# Mutating a nanobody against a cyanobacterial PD-(D/E)XK nuclease family protein

Target, a PD-(D/E)XK nuclease family protein from Cyanophyceae: MQHAKPYWDSIEPVLQDIHEVRLVEGSVFHYDLSYAGRVDCVASYKGIPCVCDWKTADKPKGSVERLRDSPLQLAAYMGAVNQFYQEYGIHLRHALLVVAVPEMPAEVFWFEPDNMMIYWQQWERRVGEFWQRRGTMTPSSI

Starting nanobody, numbered sequentially: QVQLQESGGGLVQPGGSLRLSCAASGTPLSSFTNGWYRQAPGKERELVASISSLGRTKYAESVEGRFTISRDNVKNTLYLQMNSLKPEDTAMYYCRDYFSGSWGQGTQVTVSS

Computed backbone of the complex, before any changes:
């Protein structure tokens, strides 16, 4: 906590490109797929509306592959925001992941609509498999 | 922008059949889970049927065996075949794309003699 300054210094320049903040640490729910979460931020990055997520790391990730499930998480958040806040005219297609790295500029991962579509398909599959085992546990095998 | 347009509703006698269509633009329906919902007067909107990106279907208990959801990927259109219709199926029917969260405008189905 007291050592947060190097992380703030890392991310601060990216924050200058973030505007039109619509949601901060907001609870969201996807009613159709029955999942919930708390999204860090919904705002515009360089004029484009997106979900934003912040992470810290001791060293740069270097590639999307090293983000593990973070892209799936971003897709989950984006889908939930789109469903939960649709009546407010929010329809996100992009996501931003910012990784604060001490004594370095933050790593910025920007996800285009095609990326988000692919990750959403993976997320839907994972959620569907989860609920198939639990929510549709009609116990034919029990 | 995502646009969903339902059609195919109407007045039908009990025991009859209807096929609802939902034409989509701005979203490839085959890439996402889509669903049909209905809302009867004075009731909450409820899921009728859904179809996943892999083609797996789910049905509300009240319609299982009578309704069939399907999707035409070439026409980018979602369908609901409704057979053996009952008066309690009377409702406004909507399609929804789960990724965008978008709804269509709805199409009225009325089952009465």
């Amino acid at each position: 906590m007291q050592h947060a300054k190097p992380y703030w210094d890392s991310i601060e320049p990216v924050l200058q490109d973030i505007h039109e903040v619509r949601l901060v640490e907001g609870s969201v729910f996807h009613y159709d797929l029955s999942y919930a979460g708390r999204v860090d931020c919904v705002a515009s990055y360089k004029g484009i509306p997106c979900v934003c997520d912040w992470k810290t790391a001791d060293k740069p990730k270097g590639s999307v592959e090293r983000l593990r499930d973070s892209p799936l998480q971003l897709a989950a958040y984006m889908g939930a925001v789109n469903q939960f806040y649709q009546e407010y005219g929010i329809h996100l297609r992009h996501a931003l992941l910012v990784v604060a790295v001490p004594e370095m500029p933050a790593e910025v991962f920007w996800f285009e609509p095609d990326n988000m579509m692919i990750y959403w398909q993976q997320w839907e599959r994972r959620v569907g498999e989860f609920w198939q085992r639990r929510g549709t546990m009609t116990p034919s095998s029990i | 922008q995502v646009q969903l347009q339902e059609s195919g509703g109407g007045l039908v006698q009990p025991g009859g059949s209807l096929r609802l269509s939902c034409a989509a633009s701005g979203t490839p329906l085959s890439s996402f889970t889509n669903g049909w919902y209905r809302q009867a007067p004075g009731k909450e909107r409820e899921l009728v049927a859904s179809i996943s990106s892999l083609g797996r279907t789910k049905y509300a208990e009240s319609v299982e065996g009578r309704f069939t959801i399907s999707r035409d990927n070439v026409k980018n259109t979602l369908y609901l075949q409704m057979n053996s219709l009952k008066p309690e199926d009377t409702a406004m029917y909507y399609c929804r794309d789960y990724f965008s969260g978008s709804w269509g405008q709805g199409t009225q189905v009325t089952v009465s003699s």

All structures and binding effects here were predicted by computer, not measured.

## Step 1: F99L

F99L made the nanobody far less likely to bind, by the model. Phe99, in CDR3, had rested against the target's helical residues Met78, Met116 and Trp120, and the mutant could not be placed reliably. In this background, the smaller leucine may have filled that hydrophobic patch too poorly.

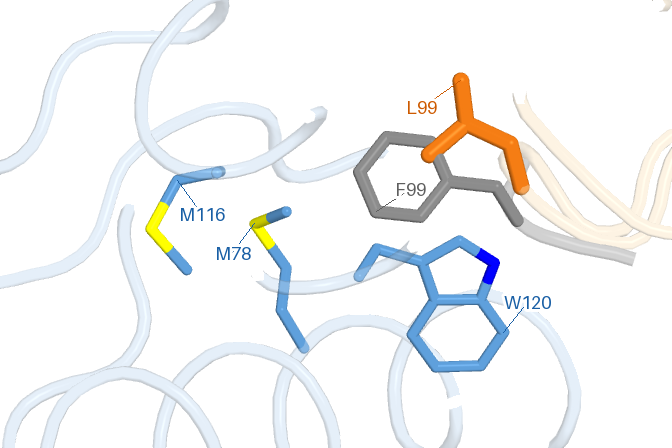
F99L overlaid on the parent's pose by target Met78, Met116 and Trp120, with the old side chain gray, the new one orange and target residues blue. In every panel, a dashed line is a polar contact in that particular model; the text counts only contacts that most of the models share.

## Step 2: S53N/F99Q

With S53N/F99Q, predicted binding became far less likely. Ser53 in CDR2 had only grazed target Glu124, whereas Phe99 had sat among hydrophobic side chains. No dependable pose emerged. A polar glutamine in that patch is the natural suspect, although the mutations were not separated.

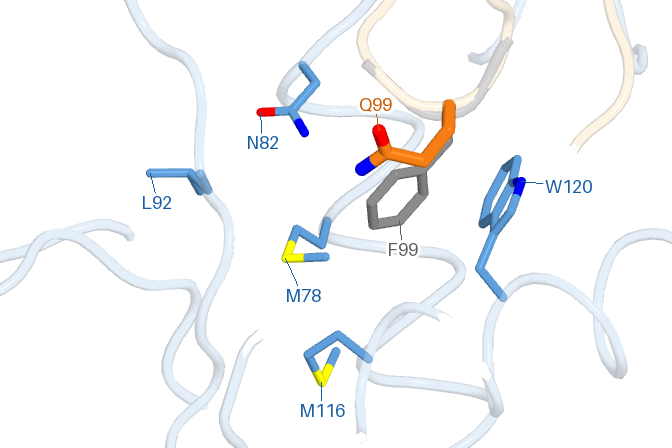
F99Q overlaid on the parent's pose near target Met78, Met116 and Trp120.

## Step 3: Y98F/G101D

The model rated the CDR3 pair Y98F/G101D less likely to bind. Tyr98 had lain against target His30, Asp32 and Leu33, with a backbone hydrogen bond to His30, while Gly101 had skimmed Asn82, Gln83 and Gln86. The mutant's placement was uncertain, so either the lost hydroxyl or the added carboxylate could have been responsible.

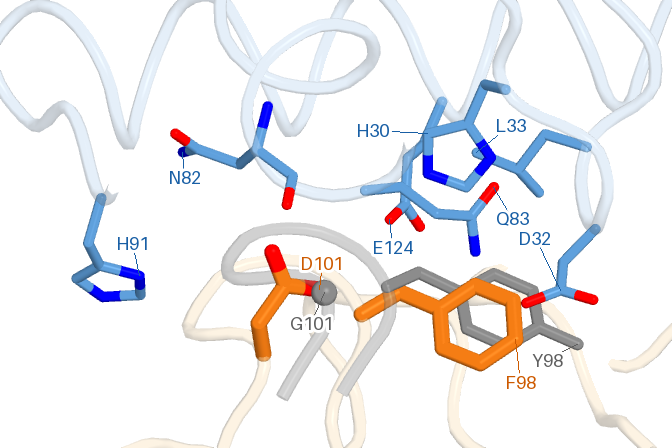
Y98F/G101D with target His30, Asp32, Leu33, Asn82 and Gln83.

## Step 4: F32L/R96I

F32L/R96I lowered the modelled likelihood of binding. Phe32 in CDR1 had touched target Met117 and Trp120. Arg96 in CDR3 had formed a salt bridge with target Asp32 and a hydrogen bond with Gln86, neither of which an isoleucine side chain can make. No reliable pose showed which change mattered more.

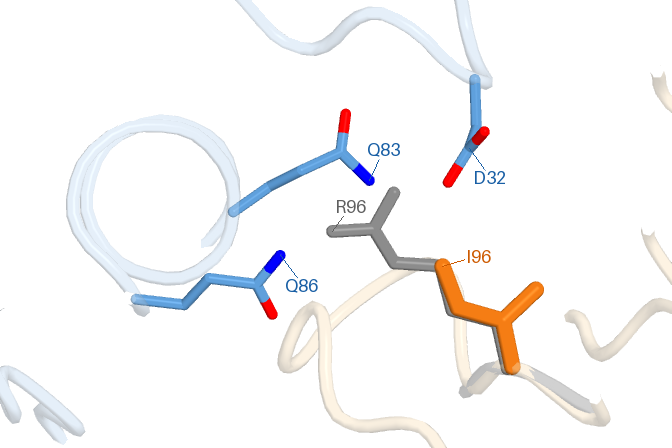
R96I overlaid on the parent's pose by target Asp32, Gln83 and Gln86.

## Step 5: G101D

G101D alone was less likely to bind, by the model, and gave no trustworthy pose. It could therefore account for step 3 without any harm from Y98F. Glycine's contacts had been faint, so its value may have lain in its small size or backbone freedom.

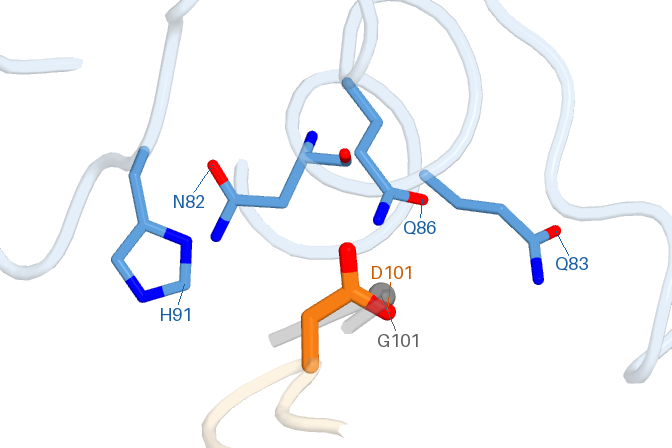
G101D beside target Asn82, Gln83, Gln86 and His91.

## Step 6: G101P

Predicted binding was also less likely with G101P, and the pose was again unresolved. Proline is uncharged, but it adds bulk and restricts the backbone. Together with the aspartate result, this suggested that CDR3 needed a small, flexible residue beside target Asn82, Gln83 and Gln86.

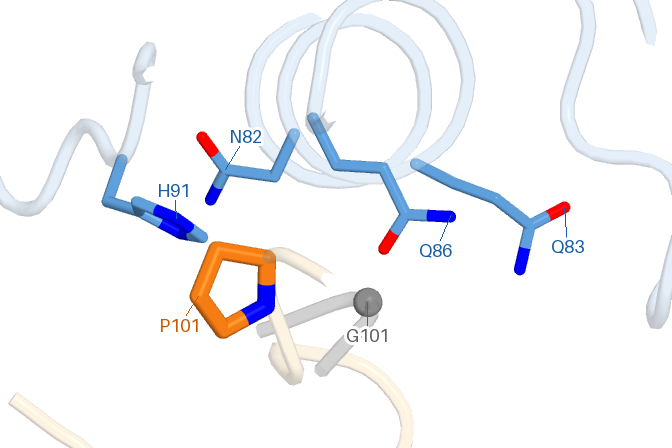
G101P overlaid on the parent's pose near target Asn82, Gln83 and Gln86.

## Step 7: L54I/F99H

L54I/F99H came out far less likely to bind in the model. Leu54 in CDR2 had leaned on target Arg125, and the mutant had no settled position. Histidine kept a ring at 99 but was probably too polar for the methionines and tryptophan there, though Ile54 may have contributed. The starting design remained the parent.

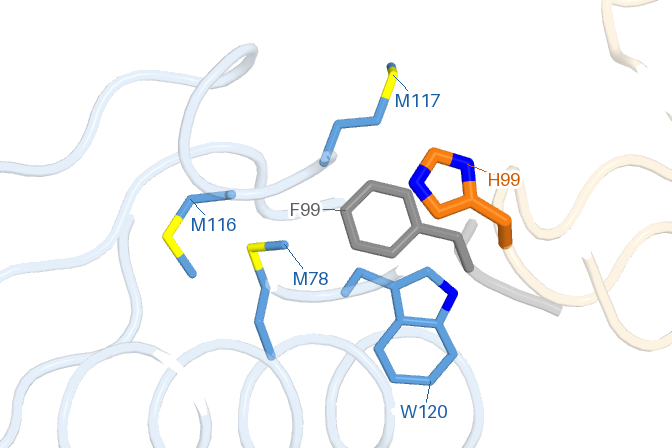
F99H with target Met78, Met116, Met117 and Trp120.

## Step 8: L54E/S100W

L54E/S100W made binding far more likely, by the model. Glu54 turned leucine's simple contact with target Arg125 into a salt bridge. In CDR3, Ser100 had hardly reached target Asn82 and His91, whereas Trp100 spread across Arg93, Pro113 and Met117. Elsewhere, binder Phe99 gained contact with target Gly79.

Both charge pairing and the broad indole surface plausibly helped, but this step could not divide the credit. The double mutant became the parent.

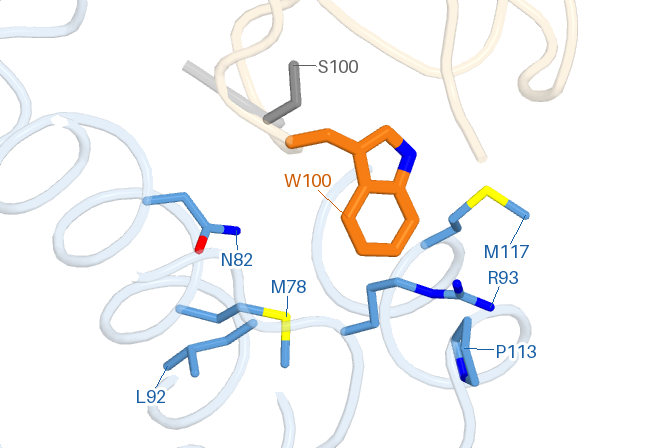
S100W with target Met78, Arg93, Pro113 and Met117.

## Step 9: S31Y

The model judged S31Y more likely to bind. Ser31 in CDR1 had contacted only target Gln121, while tyrosine also reached Met117 and Ile118 on the same helix. Its ring probably helped by covering those hydrophobic side chains. Tyr31 was carried forward.

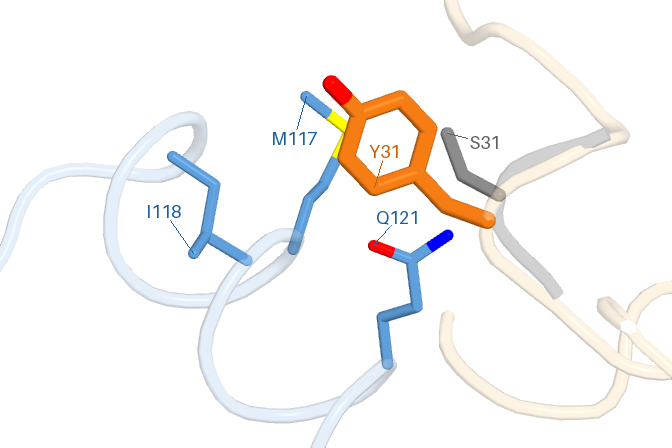
S31Y against target Met117, Ile118 and Gln121.

## Step 10: W100V

W100V left the nanobody far less likely to bind, according to the model. Valine touched target His91 instead of Arg93, Pro113 and Met117. Binder Pro28, Tyr31 and Glu54 also lost their close fit against target Met117, Ile118 and Arg125, respectively, suggesting that tryptophan had steadied the wider interface.

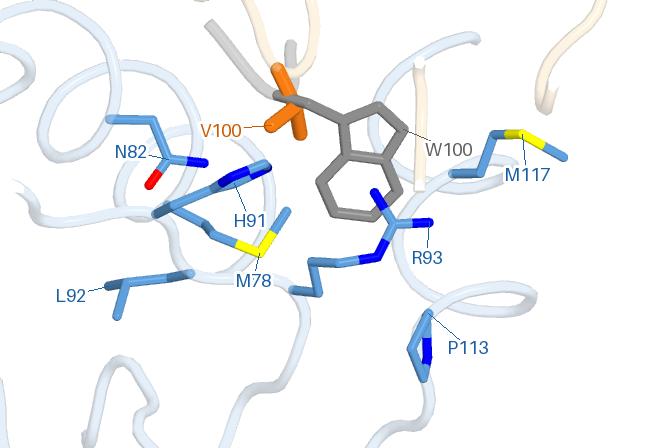
W100V near target His91, Arg93, Pro113 and Met117.

## Step 11: W100F

Binding was predicted to be far less likely with W100F. Phenylalanine retained target Arg93 and Met117 but lost Pro113. Aromatic character alone was apparently not enough, and the site seemed to need the reach of tryptophan's double ring.

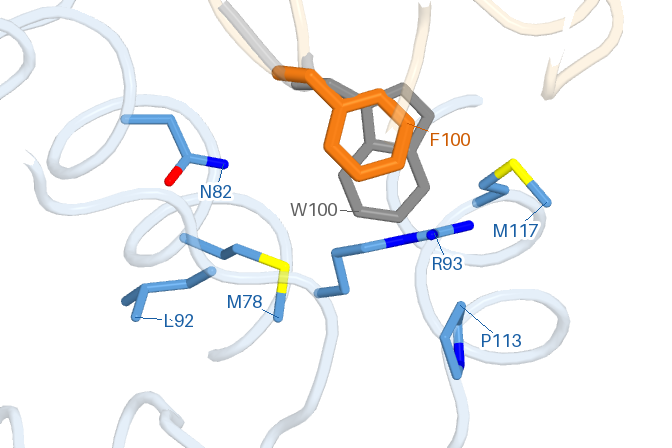
W100F near target Arg93, Pro113 and Met117.

## Step 12: N34T/F99L

N34T/F99L raised the modelled likelihood of binding and became the parent. Position 34 in CDR1 made no lasting target contact before or after. Leu99 kept target Met78, Met117, Trp120 and a backbone hydrogen bond to Asn82, but gave up Ala75, Gly79 and Met116. Binder Trp100 gained Met78, while binder Phe32 lost Met117.

F99L had been very costly in step 1, so context mattered. Trp100 may now have compensated for the smaller side chain, or Thr34 may have helped indirectly. The contacts did not settle this.

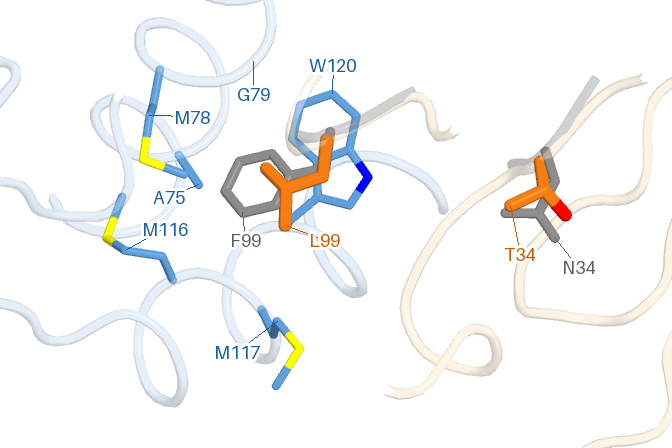
N34T/F99L with target Ala75, Met78, Gly79, Met116, Met117 and Trp120.

## Step 13: Y31F/L99Q

By the model, Y31F/L99Q was far less likely to bind. The nanobody moved to a different pose, with Phe31 against target Tyr45, Lys46, Ile48 and Trp110, and Gln99 hydrogen-bonded to the Trp110 backbone. As in step 2, glutamine probably suited the original hydrophobic patch poorly, but it was not tested alone.

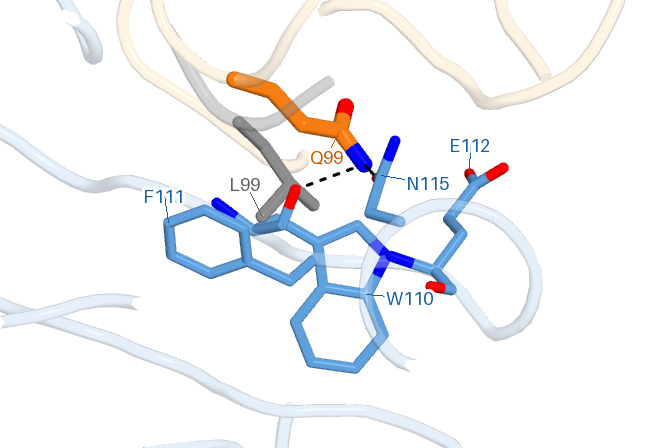
L99Q near target Trp110, Phe111, Glu112 and Asn115, with the parent overlaid on the new pose.

## Step 14: S30T

S30T was about as likely to bind as the parent, by the model. Ser30 in CDR1 had just brushed target Gln121, and Thr30 made a backbone hydrogen bond to it. Meanwhile, framework Tyr37 lost its close fit against target Asp32. These small changes may have cancelled out, and Ser30 stayed.

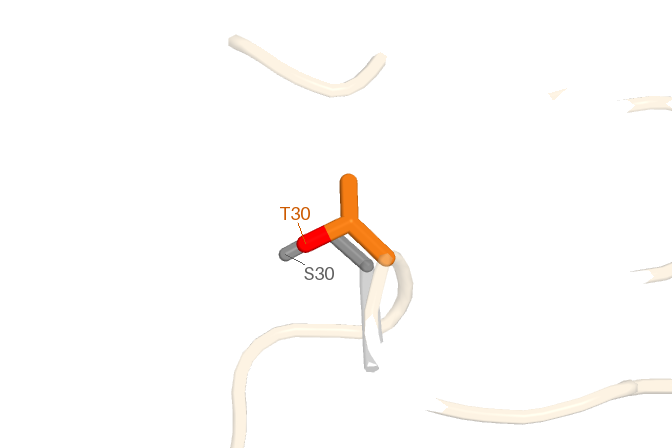
S30T, with no target residue close enough to be drawn.

## Step 15: L99K

L99K sharply reduced the predicted likelihood of binding and left no credible pose. Leucine had nestled against target Met78, Met117 and Trp120, where burying lysine's charge would probably be costly. This single mutation supported the need for a nonpolar residue at 99.

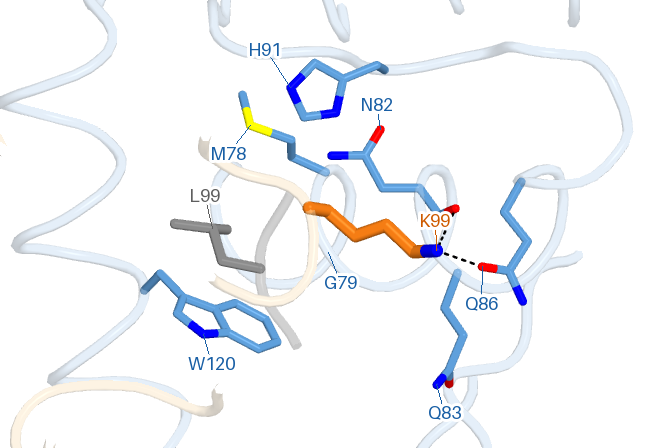
L99K near target Met78, Gly79, Asn82 and Trp120.

## Step 16: Y31S

The reversion Y31S was far less likely to bind in the model. Serine still touched target Met117 but lost Ile118 and Gln121. This agreed with step 9, suggesting that a large side chain was needed to span that stretch of helix.

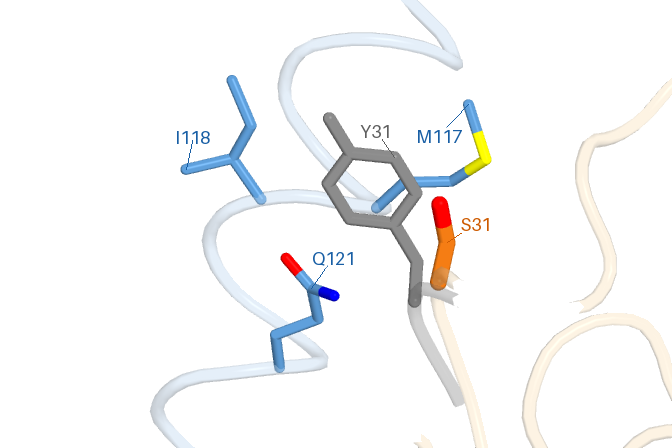
Y31S beside target Met117, Ile118 and Gln121.

## Step 17: T33R/W100S

The model found T33R/W100S far less likely to bind and could not position it reliably. Thr33 in CDR1 had hydrogen-bonded to target Glu124 through both backbone and side chain, and Trp100 had covered Met78, Arg93, Pro113 and Met117. Given steps 10 and 11, losing tryptophan could explain the drop, leaving arginine's effect unknown.

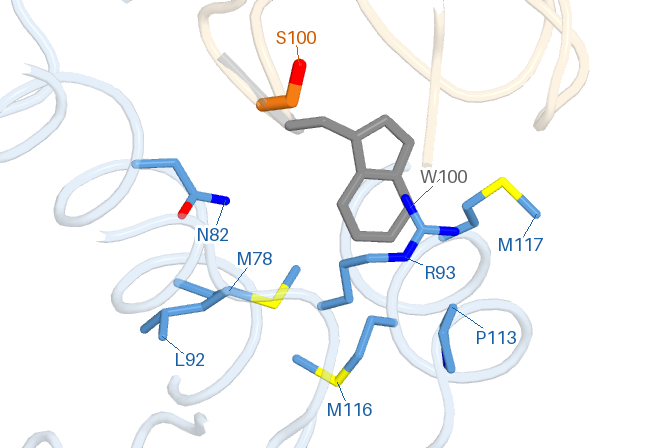
W100S overlaid on the parent's pose near target Met78, Arg93, Pro113 and Met117.

## Step 18: S53V/Y98S

With S53V/Y98S, modelled binding became far less likely. Val53 pressed against target Glu124, which serine had only skimmed. Ser98 kept the backbone hydrogen bond to target His30 and gained hydrogen bonds to Trp120 and Glu124, but lost the ring's contacts with His30, Asp32 and Leu33. Binder Pro28, Tyr37 and Glu54 also lost contacts, while Gln1, Phe32 and Trp103 gained some. The new bonds probably could not replace the ring, although Val53 may have shared the blame.

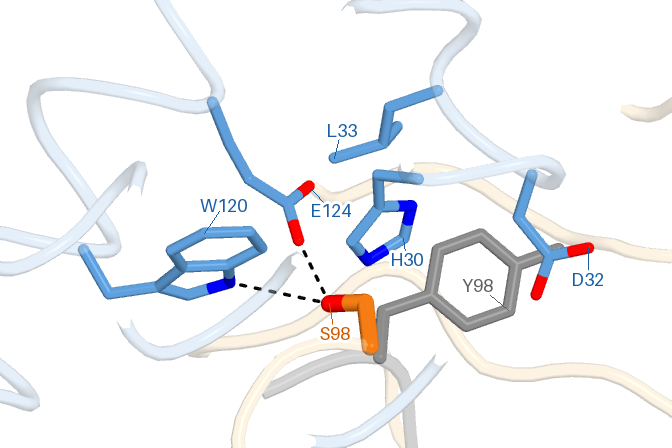
Y98S with target His30, Asp32, Leu33, Trp120 and Glu124.

## The final design and what this target wants

The best design was the parent from step 12, carrying S31Y/N34T/L54E/F99L/S100W. By the model, it was far more likely to bind than the start, and its interface was predicted with confidence.

Final nanobody: QVQLQESGGGLVQPGGSLRLSCAASGTPLSYFTTGWYRQAPGKERELVASISSEGRTKYAESVEGRFTISRDNVKNTLYLQMNSLKPEDTAMYYCRDYLWGSWGQGTQVTVSS

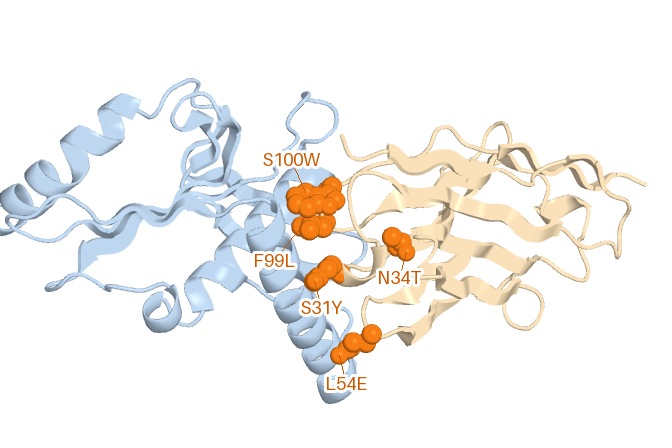
The final complex, with the target pale blue, the binder pale orange and the side chains that differ from the start as orange spheres.

The predictions favored broad hydrophobic coverage around target Met78, Pro113, Met117, Ile118 and Trp120. That meant tryptophan at binder position 100, tyrosine at 31 and a nonpolar residue at 99, with leucine favored only alongside the other final mutations. Binder Tyr98 covered target His30, Asp32 and Leu33, and glycine was preferred at 101.

Polar partners surrounded this core: binder Thr33 with target Glu124, Glu54 with Arg125, Tyr37 with Asp32, and Arg96, the Gly101 backbone and Trp103 with Gln86. Their side chains were never changed alone, so their individual worth was less certain.

The predictions argued against polar or charged residues at 99, smaller side chains at 31 or 100, and aspartate or proline at 101.